# Substitutions in a minibinder against 2-heptaprenyl-1,4-naphthoquinone methyltransferase

The target was 2-heptaprenyl-1,4-naphthoquinone methyltransferase from Eubacteriales.

Target sequence: MIFNIVNHLVKGSTDNIPLSDDSIDIVLASLILHEVQPLSRTMRQINRVLKENGQLLCLEYEKSEGAMDGPPLHIRVPSSVMEQELEKAGLNVTQKVFFRDNLYVITAKK

Starting binder sequence: MLTEKQQLKRLMFRKIRRLIEDAGAGSEIVIAIIRDPSLDGDPDAFNLNDILEIIQDIASGNYSLLEEDEDN

The predicted pose of the binder on its target:
């Protein structure tokens, strides 16, 4: 199960995740959410496929002025905006941690 | 000693392991929504293979990635 899902979702659209409602314990969104538009649509899909009490882990680039690595600053999603979008989608943010000054990890629970 | 990528792998290992533990016995499905590797020109960047390795290590009980932290 794990390998098939991970392989397909890496190359699939996040606008319509091909999984049943309430079917997934854990969603990992690693360095991708700054590339989706609109973010709210992807968040609804993530919330839809998560089981009750299922969790999302998000790794993303912070919108920090001094960062040289990663995507252009203008497409980065600040950690505060990401928290707001998660909560709008019905996910409860449980942790936010920073790695160096250029990455953040947020966990959220349905 | 540890590269930036290895430090990030250790952080992600700890976080992902906790999520799996919280899901408990009978947890069936982990989905990764990961950056398309075709857009990633840096082989040192944190990528899909790193996530797959972390999940496989946790599933097999291989915690060697963390041992350096505890030993040092």

All structures and outcomes described here were predicted by computation, and none was tested in the laboratory.

## Leu19Pro, Ile31Leu and Ile34Arg

The first variant of the binder carried Leu19Pro, Ile31Leu and Ile34Arg, and it ranked lower than the starting design. Leu19, in the binder's first helix, had rested against target Ile26, Gln55 and Leu57; in the variant's different pose, proline met target Leu31 instead. On the binder's strand, Leu31 kept a backbone hydrogen bond to target Leu28 but lost the one to Ile26, while Arg34 paired with the backbone of target Asn4. Proline lacks an amide hydrogen and may have distorted the helix, though its effect was not isolated.

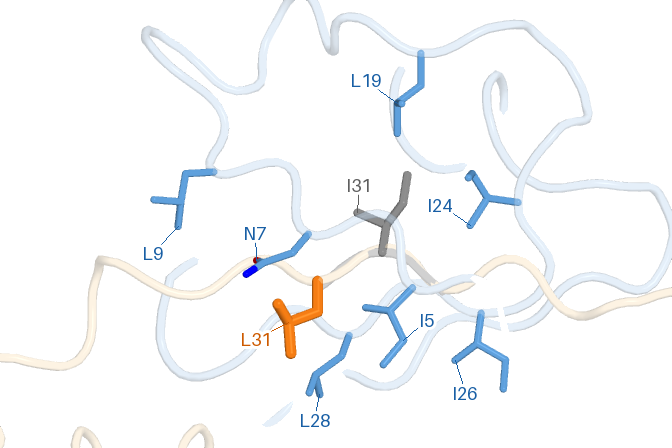
Ile31Leu, with the old side chain in gray, the new one in orange and target residues, including Ile24, Ile26 and Leu28, in blue. Dashes in these pictures mark polar contacts in a single prediction; only those that persist from model to model count as bonds in the text.

## Leu19Glu and Gln56Ser

With Leu19Glu and Gln56Ser, the binder was far less likely to bind, by the model, than the starting design. No reliable pose emerged. Gln56, in the binder's second helix, had made no lasting target contact, so the likelier cause was the charge placed at position 19, beside the hydrophobic target residues Ile26 and Leu57.

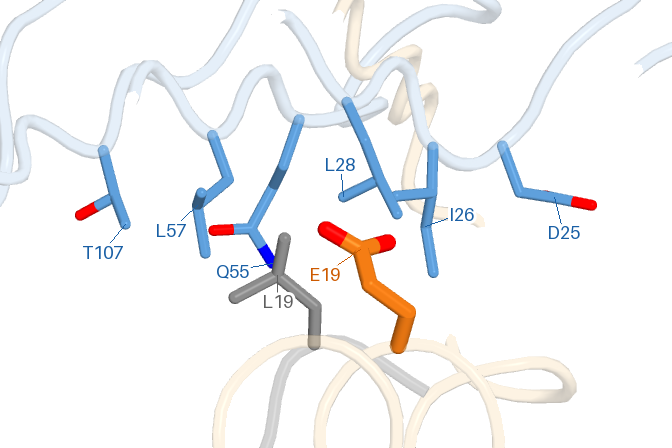
Leu19Glu laid onto the earlier pose, near target Ile26, Gln55 and Leu57.

## Glu4Leu and Leu8Phe

Glu4Leu and Leu8Phe, both in the first helix, ranked far below the starting design and left the binder's placement uncertain. Glu4 had formed a salt bridge with target Arg100, which leucine cannot make. Leu8 had fitted among target Leu59, Phe99 and Leu103, and the effect of enlarging it could not be separated from the loss of charge.

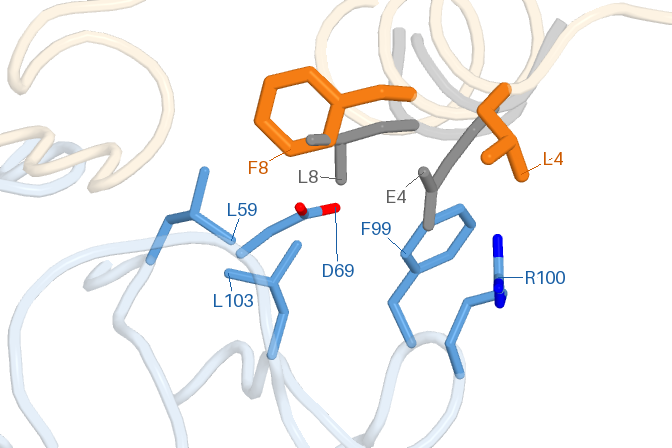
Glu4Leu and Leu8Phe laid onto the earlier pose, near target Leu59, Phe99, Arg100 and Leu103.

## Leu19Trp, Ile31Leu and Arg35Met

The modelled interface deteriorated sharply under Leu19Trp, Ile31Leu and Arg35Met. Without a dependable pose, only the old contacts offered clues. Methionine removed the charge that had linked the binder's strand to target Glu35, tryptophan may have crowded target Ile26 and Leu57, and leucine changed the branching of a side chain that had touched target Leu19 and Ile24.

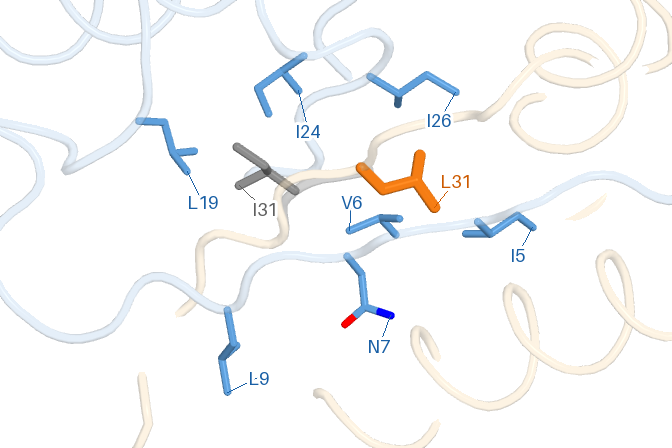
Ile31Leu among target Leu19, Ile24 and Ile26.

## Met12Ile, Ser27Lys and Ile33Leu

A variant combining Met12Ile, Ser27Lys and Ile33Leu ranked far lower than the starting design and could not be placed with confidence. Binder Met12 had covered target Leu57 and Leu59, Ile33 had lain against target Thr14, Val27, Ile32 and Ile46, and the loop residue Ser27 had only grazed target Asp25. Isoleucine generally favors strands and leucine helices, so the two hydrophobic swaps may each have suited their backbone less well.

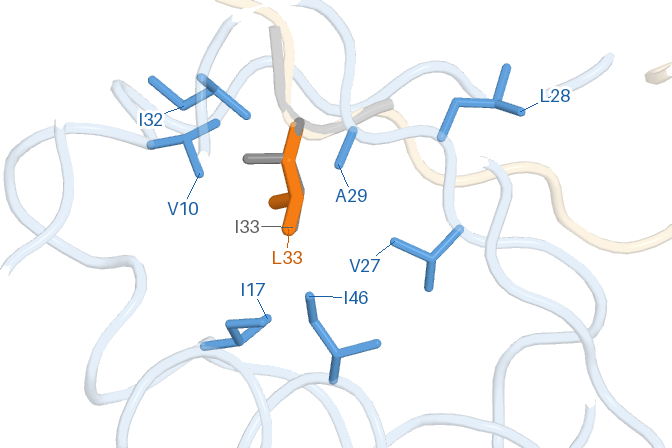
Ile33Leu beside target Val27, Ile32 and Ile46.

## Leu8Phe, Ile33Trp and Leu52Ala

Leu8Phe, Ile33Trp and Leu52Ala together ranked lower, leaving the starting design as the running best. Binder Phe8 kept leucine's partners, and position 52, in the second helix, had no stable target contact either way. Trp33, however, gave up isoleucine's packing and its backbone hydrogen bonds to target Leu28 and Ser30, and touched target Leu9 instead. The pose shifted, separating binder Met12 from target Leu59 and binder Ile16 from target Leu28. The bulky indole was a plausible cause.

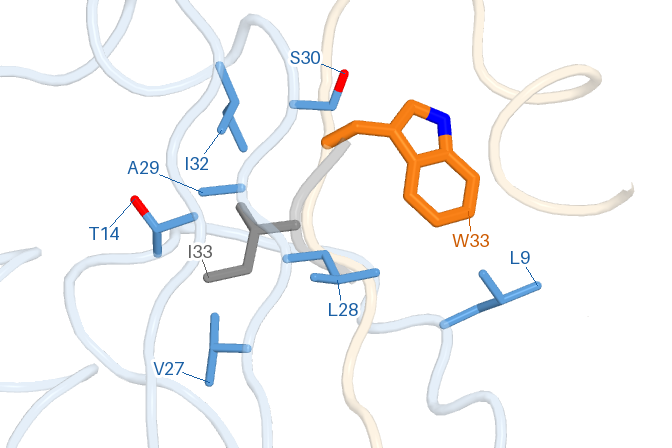
Ile33Trp with target Leu9, Val27, Leu28 and Ser30.

## Arg35Leu and Phe46Gly

The modelled interface improved with Arg35Leu and Phe46Gly, and this variant became the running best. Arg35 had bonded to the backbone of target Ser30 and formed a salt bridge with target Glu35. Leu35 instead lay against target Leu9 and Lys11 and paired with the backbone of Val10. Gly46, in a binder loop, surrendered phenylalanine's contact with target Leu59.

Elsewhere, binder Ala25 gained target Phe3, and binder Glu28 and Ile29 engaged target Val6. The strand now ran along the target's N-terminal segment, which may have outweighed the losses, although neither substitution was tested alone.

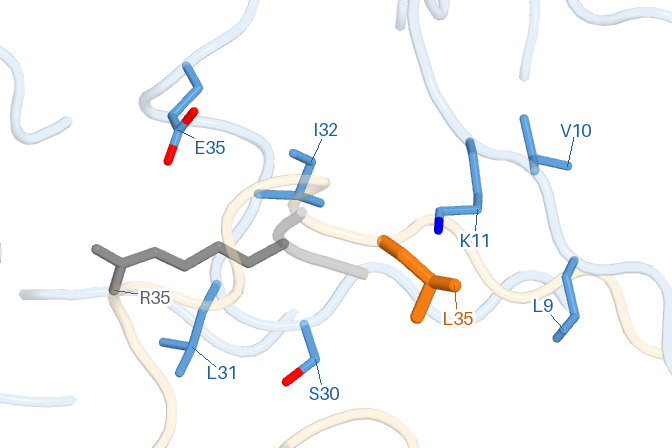
Arg35Leu with target Leu9, Val10, Lys11, Ser30 and Glu35.

## Ile16Leu, Ile33Ser and Pro37Gln

Added to the new running best, Ile16Leu, Ile33Ser and Pro37Gln made predicted binding far less likely. Binder Ile33 had by now been resting on target Asn7 and Leu9, with backbone hydrogen bonds to His8 and Val10; serine merely brushed target Ser30 and Ile32. Leu16 kept target Leu28 and added Leu57, while Gln37 lost only a faint contact with target Gly12. The small, polar serine therefore seemed the main liability.

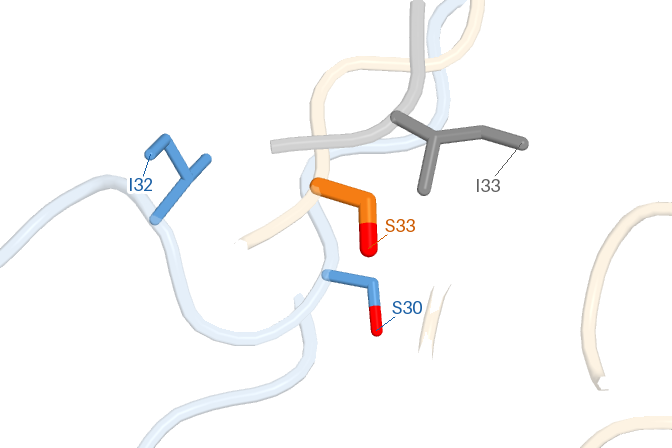
Ile33Ser near target Ser30 and Ile32, with the old binder laid onto the new pose.

## Glu28Tyr, Pro37Ile and Gly41Asp

The loop substitutions Glu28Tyr, Pro37Ile and Gly41Asp ranked far below the running best and yielded no trustworthy pose. Glu28 had touched target Val6, but binder Pro37 and Gly41 had made little or no contact, so the contacts did not explain so large a fall. Replacing proline and glycine may have altered the loop's preferred shape.

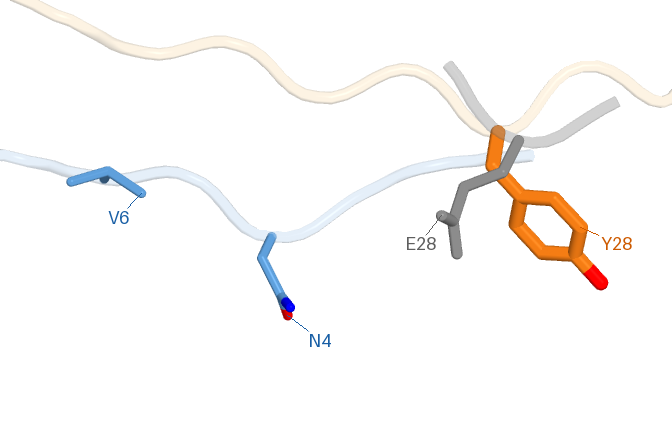
Glu28Tyr beside target Asn4 and Val6.

## Ile31Phe and Ala32Val

Ile31Phe and Ala32Val, neighbors on the binder's strand, ranked lower than the running best. Both kept their backbone hydrogen bonds and even gained partners: target Asn7 for Phe31, and target His8 and Val10 for Val32. Yet binder Ile20, Ala25 and Ile55 lost target Ile5, Phe3 and Asn7, respectively. Extra bulk on the strand may have held the surrounding binder away from the target.

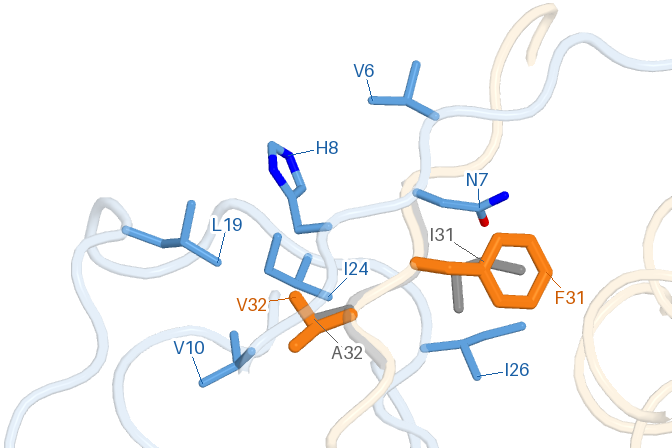
Ile31Phe and Ala32Val among target Asn7, His8, Val10, Ile24 and Ile26.

## Leu19Phe and Leu35Asp

By the model, Leu19Phe with Leu35Asp was far less likely to bind than the running best, and no convincing pose was found. Aspartate put a short, charged side chain where leucine had covered target Leu9 and Lys11, and it is also a poor strand former. Phenylalanine may additionally have fitted badly against target Ile26 and Leu57.

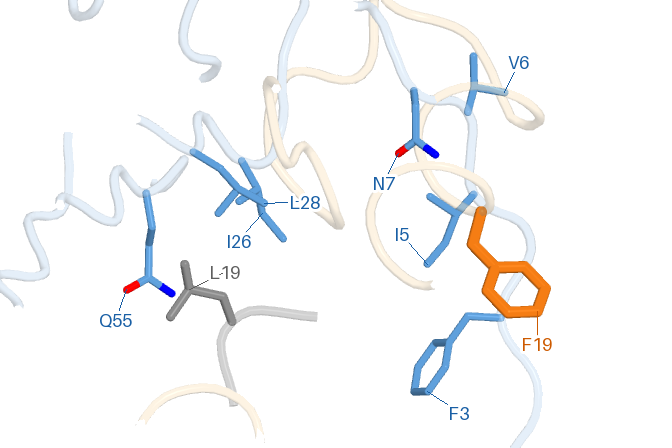
Leu19Phe laid onto the earlier pose, near target Ile26, Leu28 and Gln55.

## Glu4Gln, Ile34Tyr and Leu35Ala

Glu4Gln, Ile34Tyr and Leu35Ala caused a large deterioration in the modelled interface. Gln4 exchanged the salt bridge to target Arg100 for a hydrogen bond. Ile34 had nestled among target Val27, Ala29, Ile32 and Ile46 and bonded to the backbone of Leu28, whereas tyrosine reached only target Ile32 and Glu35. Ala35 held no persistent contact. New contacts elsewhere, including binder Lys15 with target Leu57, apparently could not offset the strand's lost packing.

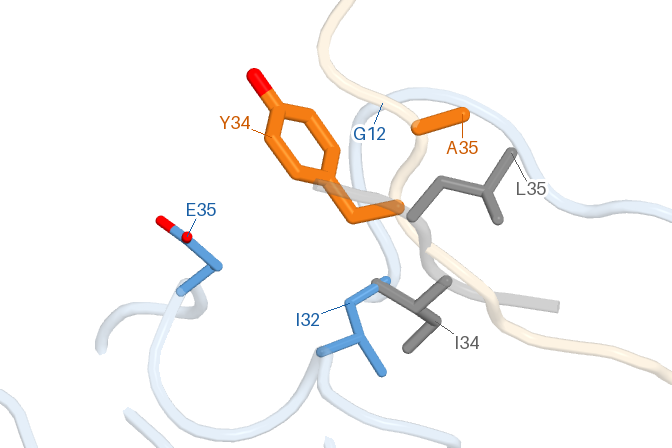
Ile34Tyr and Leu35Ala near target Gly12, Ile32 and Glu35, with the old binder laid onto the new pose.

## Lys15Leu, Leu35Tyr and Gly46Phe

The variant with Lys15Leu, Leu35Tyr and Gly46Phe ranked higher, and all three substitutions passed into the running best. In the first helix, Leu15 traded lysine's hydrogen bond to target Gln95 for hydrophobic contact with target Val105, while binder Arg18 took up bonding to Gln95. Tyr35 retained leucine's contacts and added packing against target Val10 and a backbone hydrogen bond to Gly12. Phe46 restored the original residue and its contact with target Leu59.

Binder Ile34 also gained target Val10 and Ser30, although some contacts disappeared, including that of binder Leu8 with target Leu59. Longer strand pairing and added nonpolar packing probably both helped, but no single substitution could be credited.

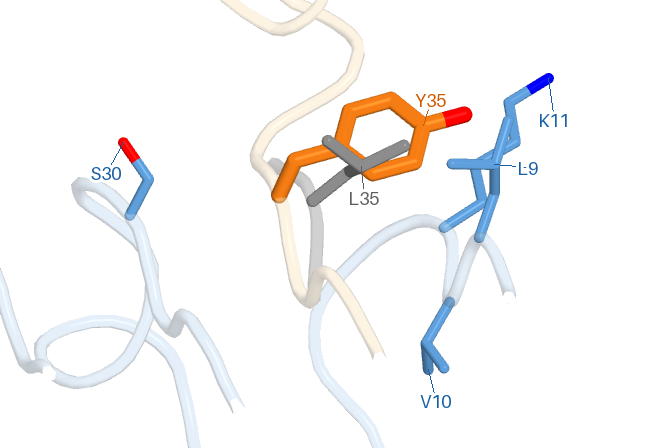
Leu35Tyr beside target Leu9, Val10 and Lys11.

## Glu28Thr and Asn72Gln

Glu28Thr and Asn72Gln left the ranking essentially unchanged and were not carried forward. Thr28 touched target Asn4 and Val6 just as glutamate had, suggesting that this loop contact did not need a charge. Position 72, at the binder's C terminus, made no sustained contact with either side chain.

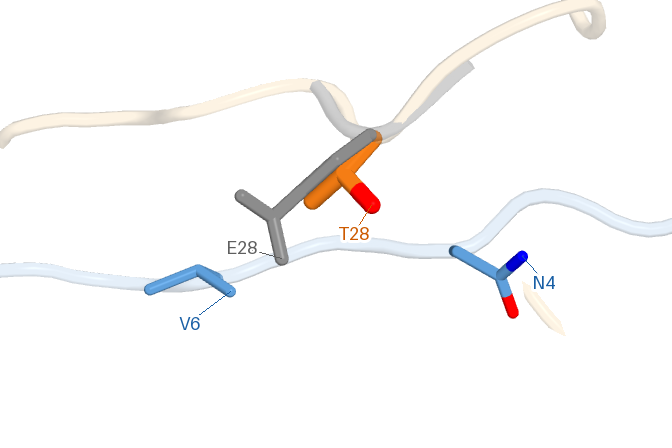
Glu28Thr beside target Asn4 and Val6.

## Ile31Trp and Pro37Tyr

With Ile31Trp and Pro37Tyr, the design ranked lower than the running best. Trp31 still met target Ile5, Ile26 and Leu28 but lost the backbone hydrogen bond to His8, and Tyr37 gave up proline's contacts with target Lys11 and Gly12. As in the Phe31 variant, binder Ile20 and Ala25 parted from target Ile5 and Phe3, again suggesting that an aromatic ring was too large here.

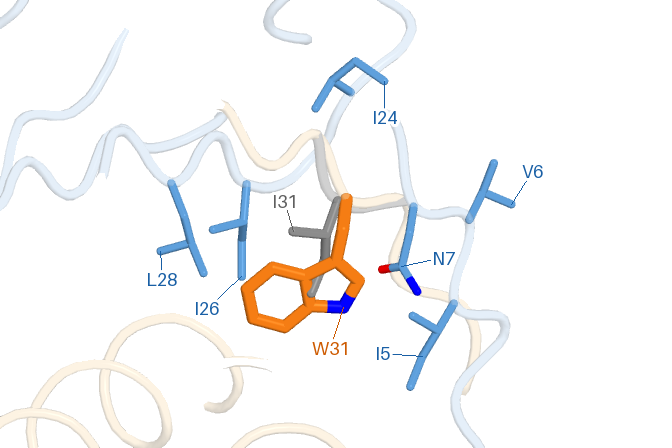
Ile31Trp among target Ile5, Val6, Ile26 and Leu28.

## Gln7Leu and Val30Ala

Gln7Leu and Val30Ala gave a variant about as likely to bind, by the model, as the running best, which was retained. Leu7 stayed against target Phe99 but lost glutamine's hydrogen bond to Arg100. Ala30 preserved the backbone hydrogen bonds to target Asp25 and Ile26 and touched Ile24, so this strand position seemed to work mainly through its backbone.

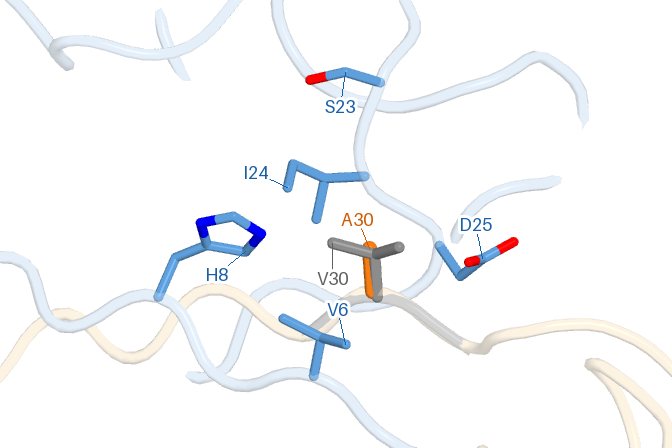
Val30Ala near target Ser23, Ile24 and Asp25.

## The final design and what the predictions favor

The best design overall came from the Lys15Leu, Leu35Tyr and Gly46Phe variant. It ranked far higher than the start and had a confidently predicted interface. Because position 46 had reverted, its net substitutions were only Lys15Leu and Arg35Tyr.

Final binder sequence: MLTEKQQLKRLMFRLIRRLIEDAGAGSEIVIAIIYDPSLDGDPDAFNLNDILEIIQDIASGNYSLLEEDEDN

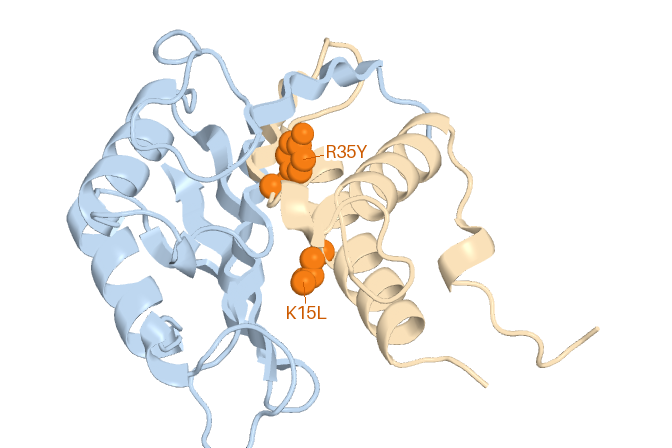
The final complex, with the target in pale blue, the binder in pale orange and the side chains that differ from the start as orange spheres.

The predictions favored a binder strand, residues 29 to 35, whose backbone paired with target Asn4 to Gly12 on one side and Asp25 to Ser30 on the other. Isoleucine was preferred at binder positions 31, 33 and 34, against largely hydrophobic target surfaces. Position 35 did best with leucine or tyrosine lying over target Leu9 and Lys11.

In the first helix, the favored design presented Leu8, Leu11, Met12, Leu15, Ile16 and Leu19 to the nonpolar face containing target Ile26, Leu28, Leu57, Phe99 and Val105, with binder Glu4 and Arg18 beside target Arg100 and Gln95. Binder positions 7, 28 and 30 tolerated leucine, threonine and alanine, respectively.

The predictions argued against aromatic residues at binder positions 31, 33 and 34, serine at 33, alanine or aspartate at 35, and proline, glutamate or aromatic residues at 19. Because every variant combined substitutions, these preferences remained inferences. Taken together, they favored side chains that covered the target's hydrophobic surface while preserving the backbone pairing on both sides of the strand.